# Substitutions in an antibody Fv directed at a DUF1667 domain-containing protein

Target, a DUF1667 domain-containing protein from an Oscillospiraceae bacterium: MNRELTCIICPKGCLLRVEGNESDLIATGNACPRGAQYAKQECTNPVRTLTTVLRVSNRCDTMVAVKTLRPIPKAAIPAAMAQLRNITVTAPVSIGDTVLDDLFGSPVVVTKGAE

Starting Fv, numbered sequentially along each chain: VH: QVQLQQSDAELVKPGASVKISCKASGYTNTNKIMHWVKQKPEQGLEWIGYIQIEFGMIKYNEKFKGKATLTADKSSSTAYMQLNSLTSEDSAVYFCKMGAFKYWGQGTTLTVSS VL: DIVMTQSQKFMSTSLGNRVSVTCKASQNILKLLAWFQQKPGQSPKTLIYSAKKRFSGVPDRFTGSGSGTDFTLTINNVQSEDLAEYFCQQGYSDPLTFGGGTKLEIK

The two are predicted to dock like this:
């Protein structure tokens, strides 16, 4: 592996370089240890926080905002969205309510509710 | 009617390795997360880590990195936990758990004795 | 790490009474808390998840309450089969941590 990427951990935006095989990766160009960890994670097992909206079944034209509490596998996002498209919530819904206990390694929680 | 079936109890010598299995049945979607939990006699429960069976994402409790190795076979919906360099401190009942908070396996007793 | 504290390690009660098992988180965990029952020699069984949601097949005499840092499992009309240890677990942050447990004895 020989890959370049931009660090997104802080505003510095370090240009990172990852070299080696997956069992022995070396990351350079980072200003802090978190940049090296980010570079290795992104090149082997990328993760993302998923955010979306869900329809409220007992309200007209009302949506709630939700997110995964923790990052989930990037490769799982299409399957995660397919599962979420089939979910509606019933008002009232409060910030912090759990919509799903486990979506590919994370709960899904409400970030904007509906009365 | 999700069922989690774990492999049988193990009696092993210090320094050996063991591989405990957990097969899930009755769970039909791709969102299969298998957690592993350690329980020592008269002590609490410790979370070891999880593996996402379909996509292979793994997360370890830092305390168990190097001790435990999690793997899975997605075609059989089976998760595995290998424990290395066994000592008496590894003697415990080990549980698999699926659905974050919902389904528990029956437990696998590991006894490490010389 | 989030510390989950069950301040009472042992509780004793009589049949038909109401008991409350408490669990305190060292930080806000929203509603991401589960309660488990473990009878002697058995694996844990899930009672409550998401702080208040009863798992399938769990009698309605088991109820969960709380959010944030303070959580309670309430057992109404205690039955002889409720002789068990009760654990909480947070699902908010890795590592996922458990309370130390509360053993319920029935006199």
């Amino acid at each position: 592996m020989n890959r370049e990427l931009t660090c997104i951990i802080c505003p510095k935006g370090c240009l990172l370089r990852v070299e080696g095989n997956e069992s022995d990766l070396i990351a350079t160009g980072n200003a802090c240890p978190r940049g090296a960890q980010y570079a290795k994670q992104e090149c082997t097992n990328p993760v993302r926080t998923l955010t979306t909206v869900l329809r409220v079944s007992n309200r007209c034209d009302t949506m709630v905002a939700v997110k995964t509490l923790r990052p989930i596998p990037k490769a799982a996002i299409p399957a995660a969205m397919a599962q979420l498209r089939n979910i509606t919530v019933t008002a009232p819904v409060s910030i912090g309510d759990t919509v799903l206990d486990d979506l590919f390694g994370s709960p899904v929680v409400v970030t904007k509710g509906a009365e | 009617q999700v069922q989690l079936q774990q492999s049988d109890a193990e009696l092993v010598k210090p320094g050996a390795s063991v591989k405990i299995s957990c097969k899930a049945s009755g769970y039909t979607n791709t969102n299969k997360i298998m957690h592993w939990v350690k329980q020592k006699p008269e002590q609490g429960l410790e979370w070891i880590g999880y593996i996402q069976i379909e996509f292979g994402m793994i997360k370890y409790n830092e305390k168990f990195k190097g001790k435990a190795t999690l793997t899975a076979d997605k075609s059989s919906s089976t998760a595995y936990m290998q424990l290395n360099s066994l000592t008496s401190e590894d003697s415990a009942v080990y549980f698999c758990k699926m659905g974050a908070f919902k389904y528990w396996g029956q437990g696998t007793t590991l006894t490490v004795s010389s | 790490d989030i510390v989950m504290t069950q301040s009472q390690k042992f509780m004793s009660t009589s049949l038909g009474n109401r008991v409350s098992v408490t669990c305190k988180a060292s930080q806000n965990i929203l509603k991401l808390l589960a309660w488990f029952q473990q009878k002697p020699g058995q694996s844990p069984k899930t009672l409550i998840y998401s702080a208040k949601k009863r798992f399938s097949g769990v009698p309605d005499r088991f109820t969960g309450s709380g959010s944030g840092t303070d959580f309670t499992l309430t057992i109404n009309n205690v039955q002889s089969e409720d002789l068990a240890e009760y654990f909480c677990q947070q699902g908010y942050s890795d590592p996922l941590t458990f309370g130390g447990g509360t053993k319920l004895e029935i006199k």

All structures and binding effects described here are computational predictions, not measurements.

Variant 1. With heavy I58L + light S93T, predicted affinity falls relative to the starting design, the first parent. Heavy I58 (CDR-H2) and light S93 (CDR-L3) only graze target N45 and R70, respectively, and neither replacement holds a steady contact. Two hydrogen bonds disappear elsewhere, from light S50 to target D101 and from the light Y92 backbone to target R70, which may explain the cost.

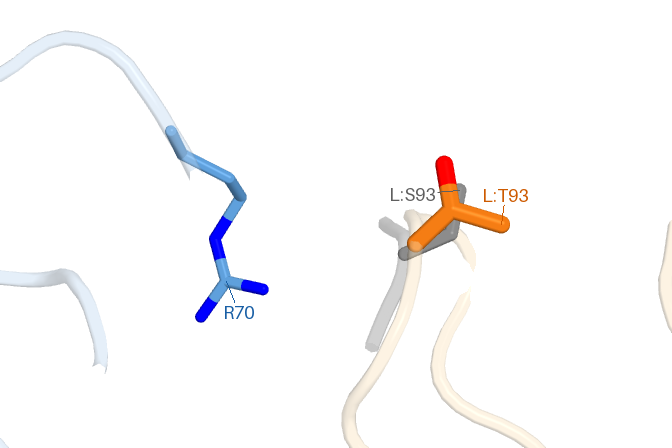
Light S93T near target R70, with the old side chain gray, the new one orange and target residues blue. Here and below, any dashes link polar atoms that lie close in one sampled model; the text follows the consensus of the predictions, so the two can differ.

Variant 2. Heavy F55Y + light L32F is predicted to diminish binding sharply. In the parent, heavy F55 (CDR-H2) rests against target A75, A76 and F104, and light L32 (CDR-L1) against target T98 and P107. Larger side chains may crowd these mostly nonpolar sites, but the variant cannot be placed reliably on the target.

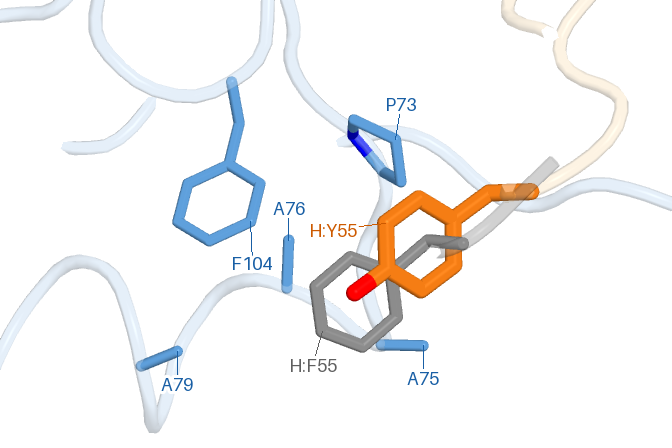
Heavy F55Y with target P73, A75, A76, A79 and F104.

Variant 3. Predicted affinity falls steeply with heavy F55I + light S50K. The pair removes the aromatic ring beside target F104 and, in CDR-L2, the hydroxyl that bonds to target D101. Lysine could in principle pair with that aspartate, but no dependable binding geometry emerges.

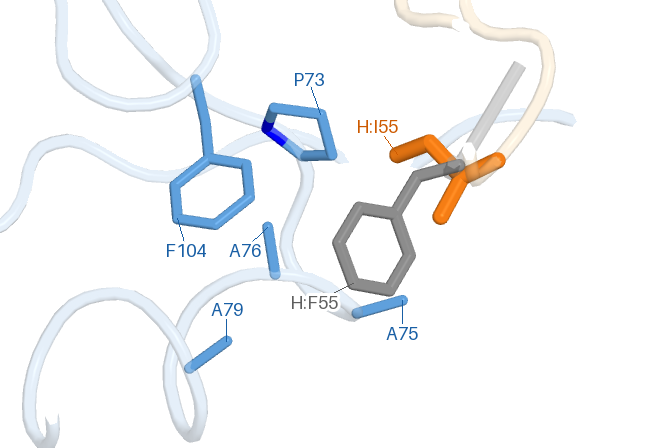
Heavy F55I, laid onto the parent's pose, with target P73, A75, A76, A79 and F104.

Variant 4. Heavy F55I + heavy G99K + light S50K also brings a large fall in predicted affinity. Heavy G99 (CDR-H3) lies just within reach of target D102, yet a lysine there does not rescue the previous pair. The modelled placement remains uncertain.

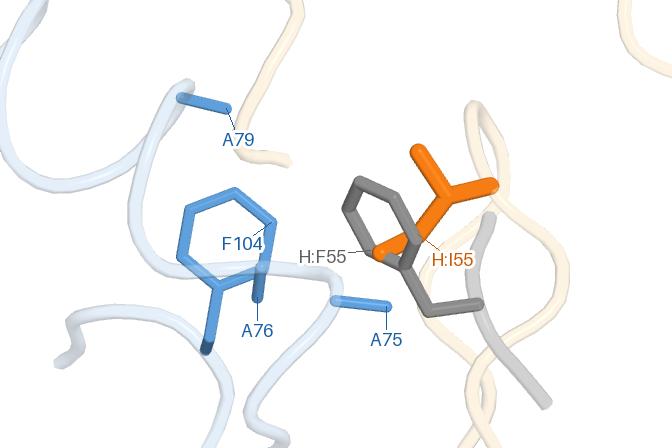
Heavy F55I with target A75, A76, A79 and F104.

Variant 5. For heavy F55L + light S93A, predicted affinity falls. Heavy L55 retains target A76 and F104 but loses A75, suggesting that leucine covers this patch less fully than phenylalanine. Light A93, like the serine, only brushes target R70. The heavy A100 backbone gains a hydrogen bond to target D102, while light S50 loses its bond to target D101.

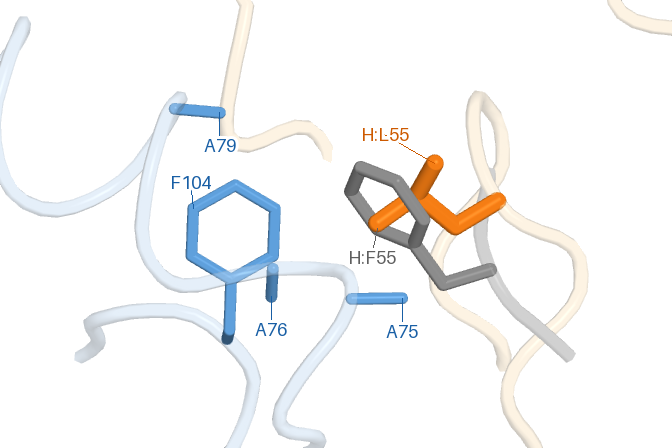
Heavy F55L with target A75, A76, A79 and F104.

Variant 6. Heavy N29S + heavy I33V, both in CDR-H1, is predicted to boost binding. Heavy position 29 has no lasting contact before or after. Heavy V33 keeps the isoleucine's contacts with target F104 and G105 and adds D102, while light S50 now meets target T98. The shorter side chain may let the target loop settle closer. This variant becomes the parent.

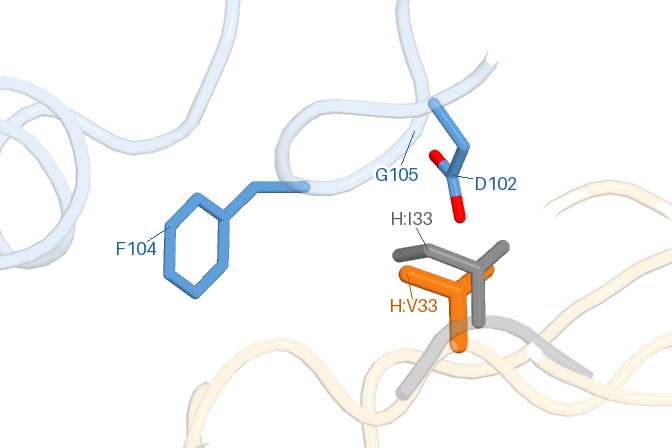
Heavy I33V with target D102, F104 and G105.

Variant 7. Heavy N31S + heavy V33G leaves predicted affinity essentially unchanged. In CDR-H1, heavy S31 keeps the asparagine's hydrogen bond to the target F104 backbone but not that to D102, and heavy G33 gives up the valine's packing. Light S50 leaves target T98, and heavy K59 approaches the like-charged target R70. A new bond from heavy Y50 to the target G105 backbone may compensate. The parent is retained.

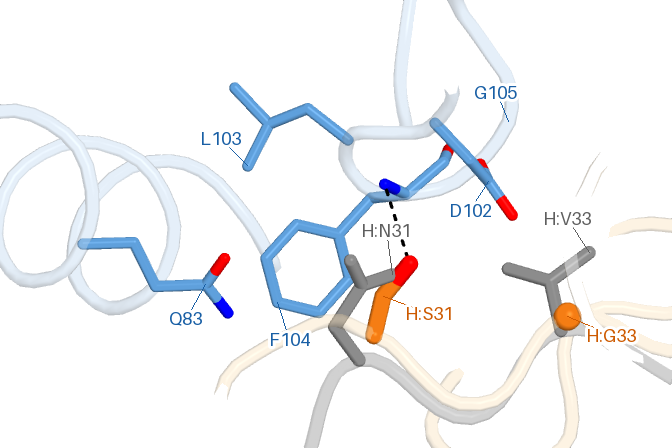
Heavy N31S + heavy V33G with target D102, L103, F104 and G105.

Variant 8. Predicted affinity holds about level with light Y92L + light D94L, both in CDR-L3. Light L92 preserves the backbone hydrogen bond to target R70 but loses the tyrosine's contact with target L69. Light L94 lies against R70, which the aspartate scarcely reached, and light S50 loses target T98. Gains and losses plausibly cancel, and the parent stays.

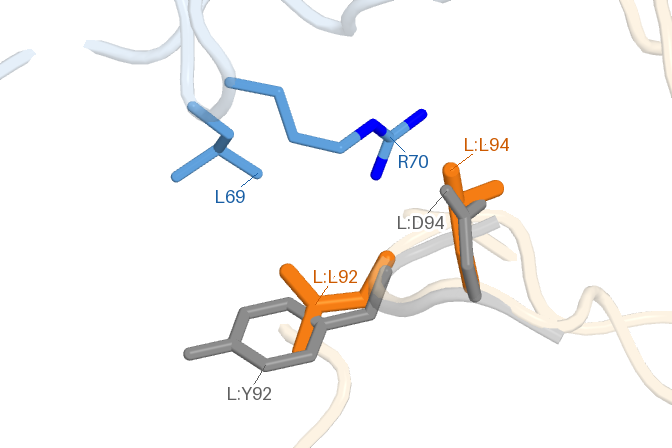
Light Y92L + light D94L with target L69 and R70.

Variant 9. With heavy Q52L + light Y49H, predicted affinity rises. Heavy L52 (CDR-H2) forfeits the glutamine's hydrogen bond to the target F104 backbone but still contacts P73 and F104, nonpolar neighbours that suit leucine. In the framework, light H49 keeps the tyrosine's packing against target D101 and adds a hydrogen bond to it. Either change could be responsible, and both pass into the new parent.

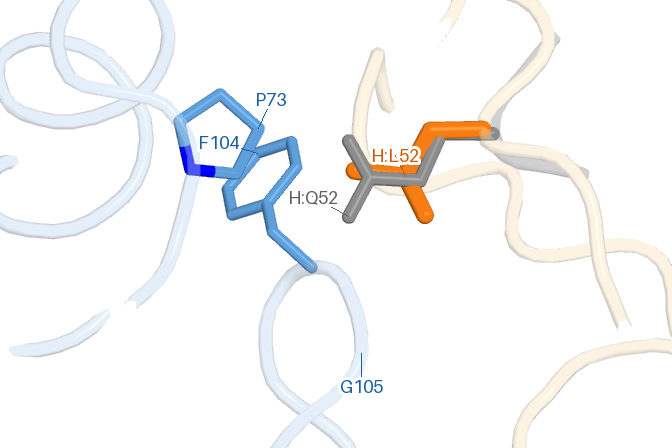
Heavy Q52L with target P73, F104 and G105.

Variant 10. Heavy N31R + heavy L52A is predicted to diminish binding greatly. Heavy R31 still touches target F104 but loses L103 and both of the asparagine's hydrogen bonds to the target backbone. Heavy A52 appears too short to reach target P73 or F104. Heavy V33 and A100 also lose their packing against target D102, and A100 against D101, suggesting a broadly loosened grip.

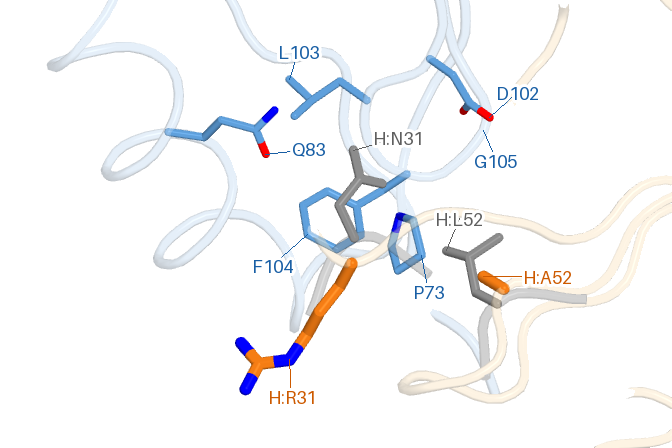
Heavy N31R + heavy L52A with target P73, D102, L103 and F104.

Variant 11. Predicted affinity falls with heavy N31M + heavy H35Y + heavy L52M. Heavy M52 preserves the leucine's contacts, and heavy Y35 (CDR-H1) packs and hydrogen-bonds with target D102, which the histidine hardly touched. Heavy M31, however, lacks the asparagine's polar amide and loses all steady contact, a likely cost. Heavy V33 also parts from target D102 and G105, and heavy F55 from target P73.

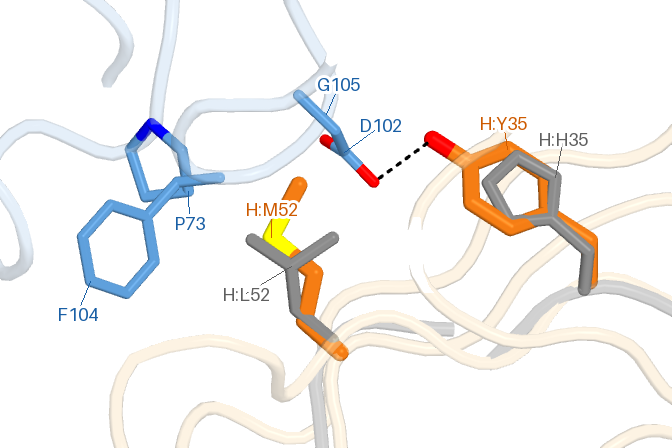
Heavy L52M + heavy H35Y with target P73, D102, F104 and G105.

Variant 12. Heavy V33A + heavy M57E + heavy F101Y is predicted to diminish binding. Heavy A33 trades the valine's packing for a backbone hydrogen bond to target D102. Heavy E57 (CDR-H2) still meets target P73, but puts a charge against its nonpolar ring. Heavy Y101 (CDR-H3) largely loses the phenylalanine's contact with target D101. Heavy N31 also loses target L103 and its bond to the F104 backbone. No single cause can be isolated.

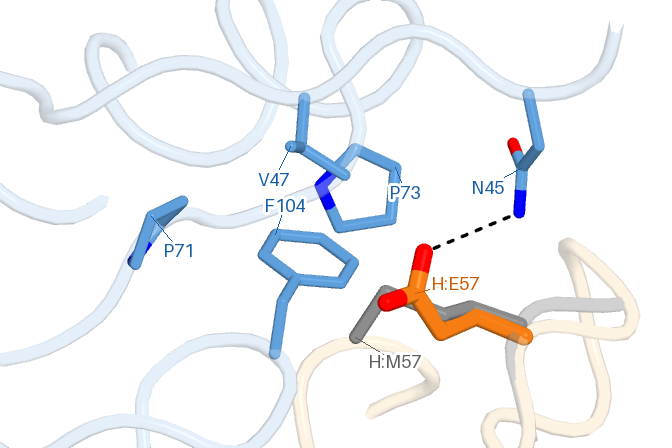
Heavy M57E with target N45, V47, P71, P73 and F104.

Variant 13. A large fall in predicted affinity follows heavy V33I + light L30K. The restored heavy I33 contacts target D102 but no longer F104 or G105, and light K30 (CDR-L1) abandons the leucine's contact with target G96. Heavy Y50 and A100 lose their packing against target G105 and D101, respectively. This fits limited room at heavy position 33, although the lysine may share responsibility.

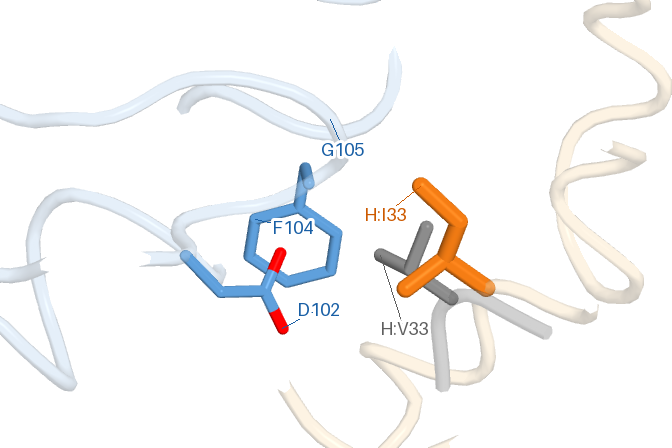
Heavy V33I with target D102, F104 and G105.

Variant 14. Predicted affinity rises with heavy T30L + light Y92H + light D94E. Heavy L30 (CDR-H1) sits against target A79 and F104, which threonine only skimmed. Light H92 maintains the tyrosine's contacts with target L69 and R70. Light E94, one methylene longer than aspartate, packs and forms a salt bridge with R70. The light S50 backbone gains a hydrogen bond to target D101 as the heavy A100 backbone loses one to D102. Longer reach at two sites plausibly explains the gain, and this variant becomes the parent.

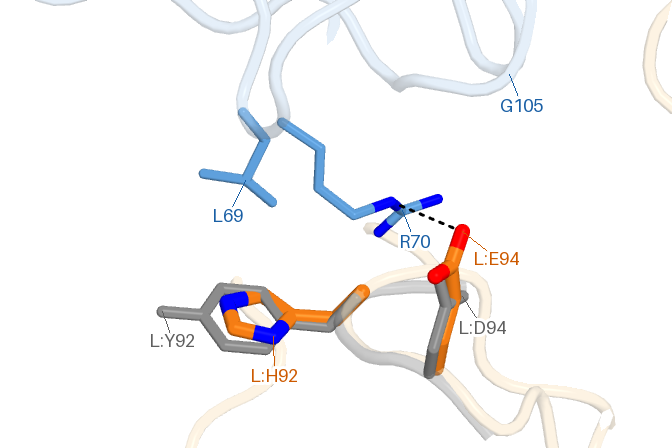
Light Y92H + light D94E with target L69, R70 and G105.

Variant 15. Heavy V33H + heavy Y50N + light E94Q is predicted to diminish binding severely. The bulkier heavy H33 keeps only target G105. Heavy N50 (CDR-H2) loses the tyrosine's packing and hydrogen bond with G105. Neutral light Q94 stays against target R70 but cannot form the salt bridge. Heavy N31 also loses target L103, and light S50 loses target T98 and its backbone bond to D101. Any of these losses could contribute.

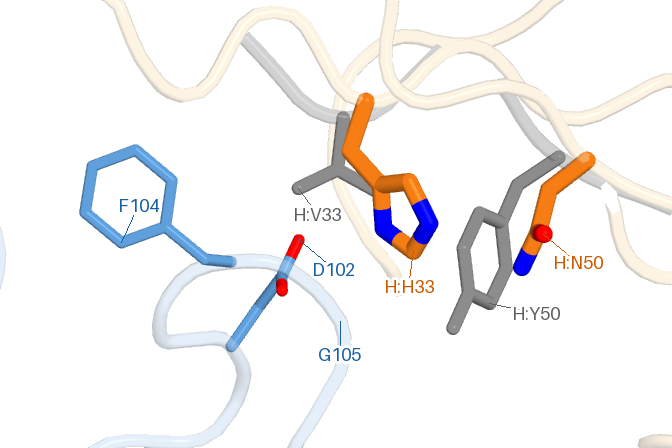
Heavy V33H + heavy Y50N with target D102, F104 and G105.

Variant 16. With heavy L30V + light L30K, predicted affinity falls. The shorter heavy V30 retains target F104 but not A79, and light K30 again fails to hold target G96. Light S50 loses the same two contacts as in variant 15. Leucine seems better suited to both sites, though their contributions cannot be separated.

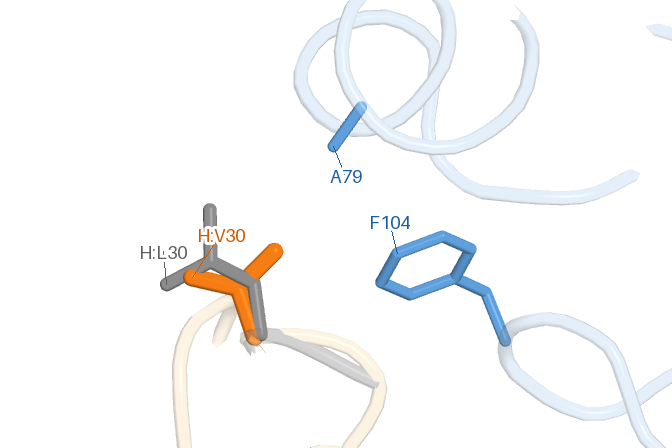
Heavy L30V with target A79 and F104.

The best design is variant 14, predicted to bind far better than the starting Fv and modelled with a confident interface. It carries heavy N29S + T30L + I33V + Q52L and light Y49H + Y92H + D94E.

Final sequence: VH: QVQLQQSDAELVKPGASVKISCKASGYTSLNKVMHWVKQKPEQGLEWIGYILIEFGMIKYNEKFKGKATLTADKSSSTAYMQLNSLTSEDSAVYFCKMGAFKYWGQGTTLTVSS VL: DIVMTQSQKFMSTSLGNRVSVTCKASQNILKLLAWFQQKPGQSPKTLIHSAKKRFSGVPDRFTGSGSGTDFTLTINNVQSEDLAEYFCQQGHSEPLTFGGGTKLEIK

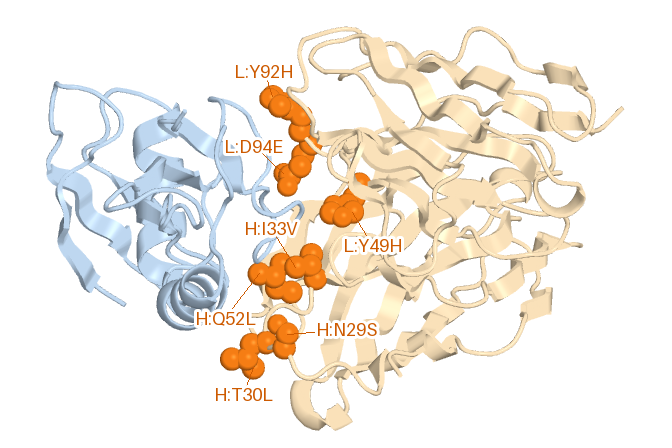
The final complex, with the target pale blue, the binder pale orange and side chains that differ from the start as orange spheres.

Against this target, the predictions favor nonpolar coverage of its P73, A75, A76, A79 and F104, supplied by heavy L30, L52, F55 and M57. Along target D102 to G105, they favor a compact heavy V33 and hydrogen bonds to the target backbone from heavy N31 and Y50. On the light chain, they favor hydrogen-bonding H49 and S50 at target D101, a positive K31 at target D97, and an acidic E94 long enough to reach target R70. Light L30 and L32 cover target G96, T98 and P107, while light H92 contacts target L69 and bonds to R70 through its backbone.

The predictions argue against replacing heavy F55, exceeding valine's size at heavy 33, placing long side chains at heavy 31, shortening heavy 30, 50 or 52, or introducing lysine at light 30 or 50. Because every variant combines substitutions, each of these preferences remains an inference.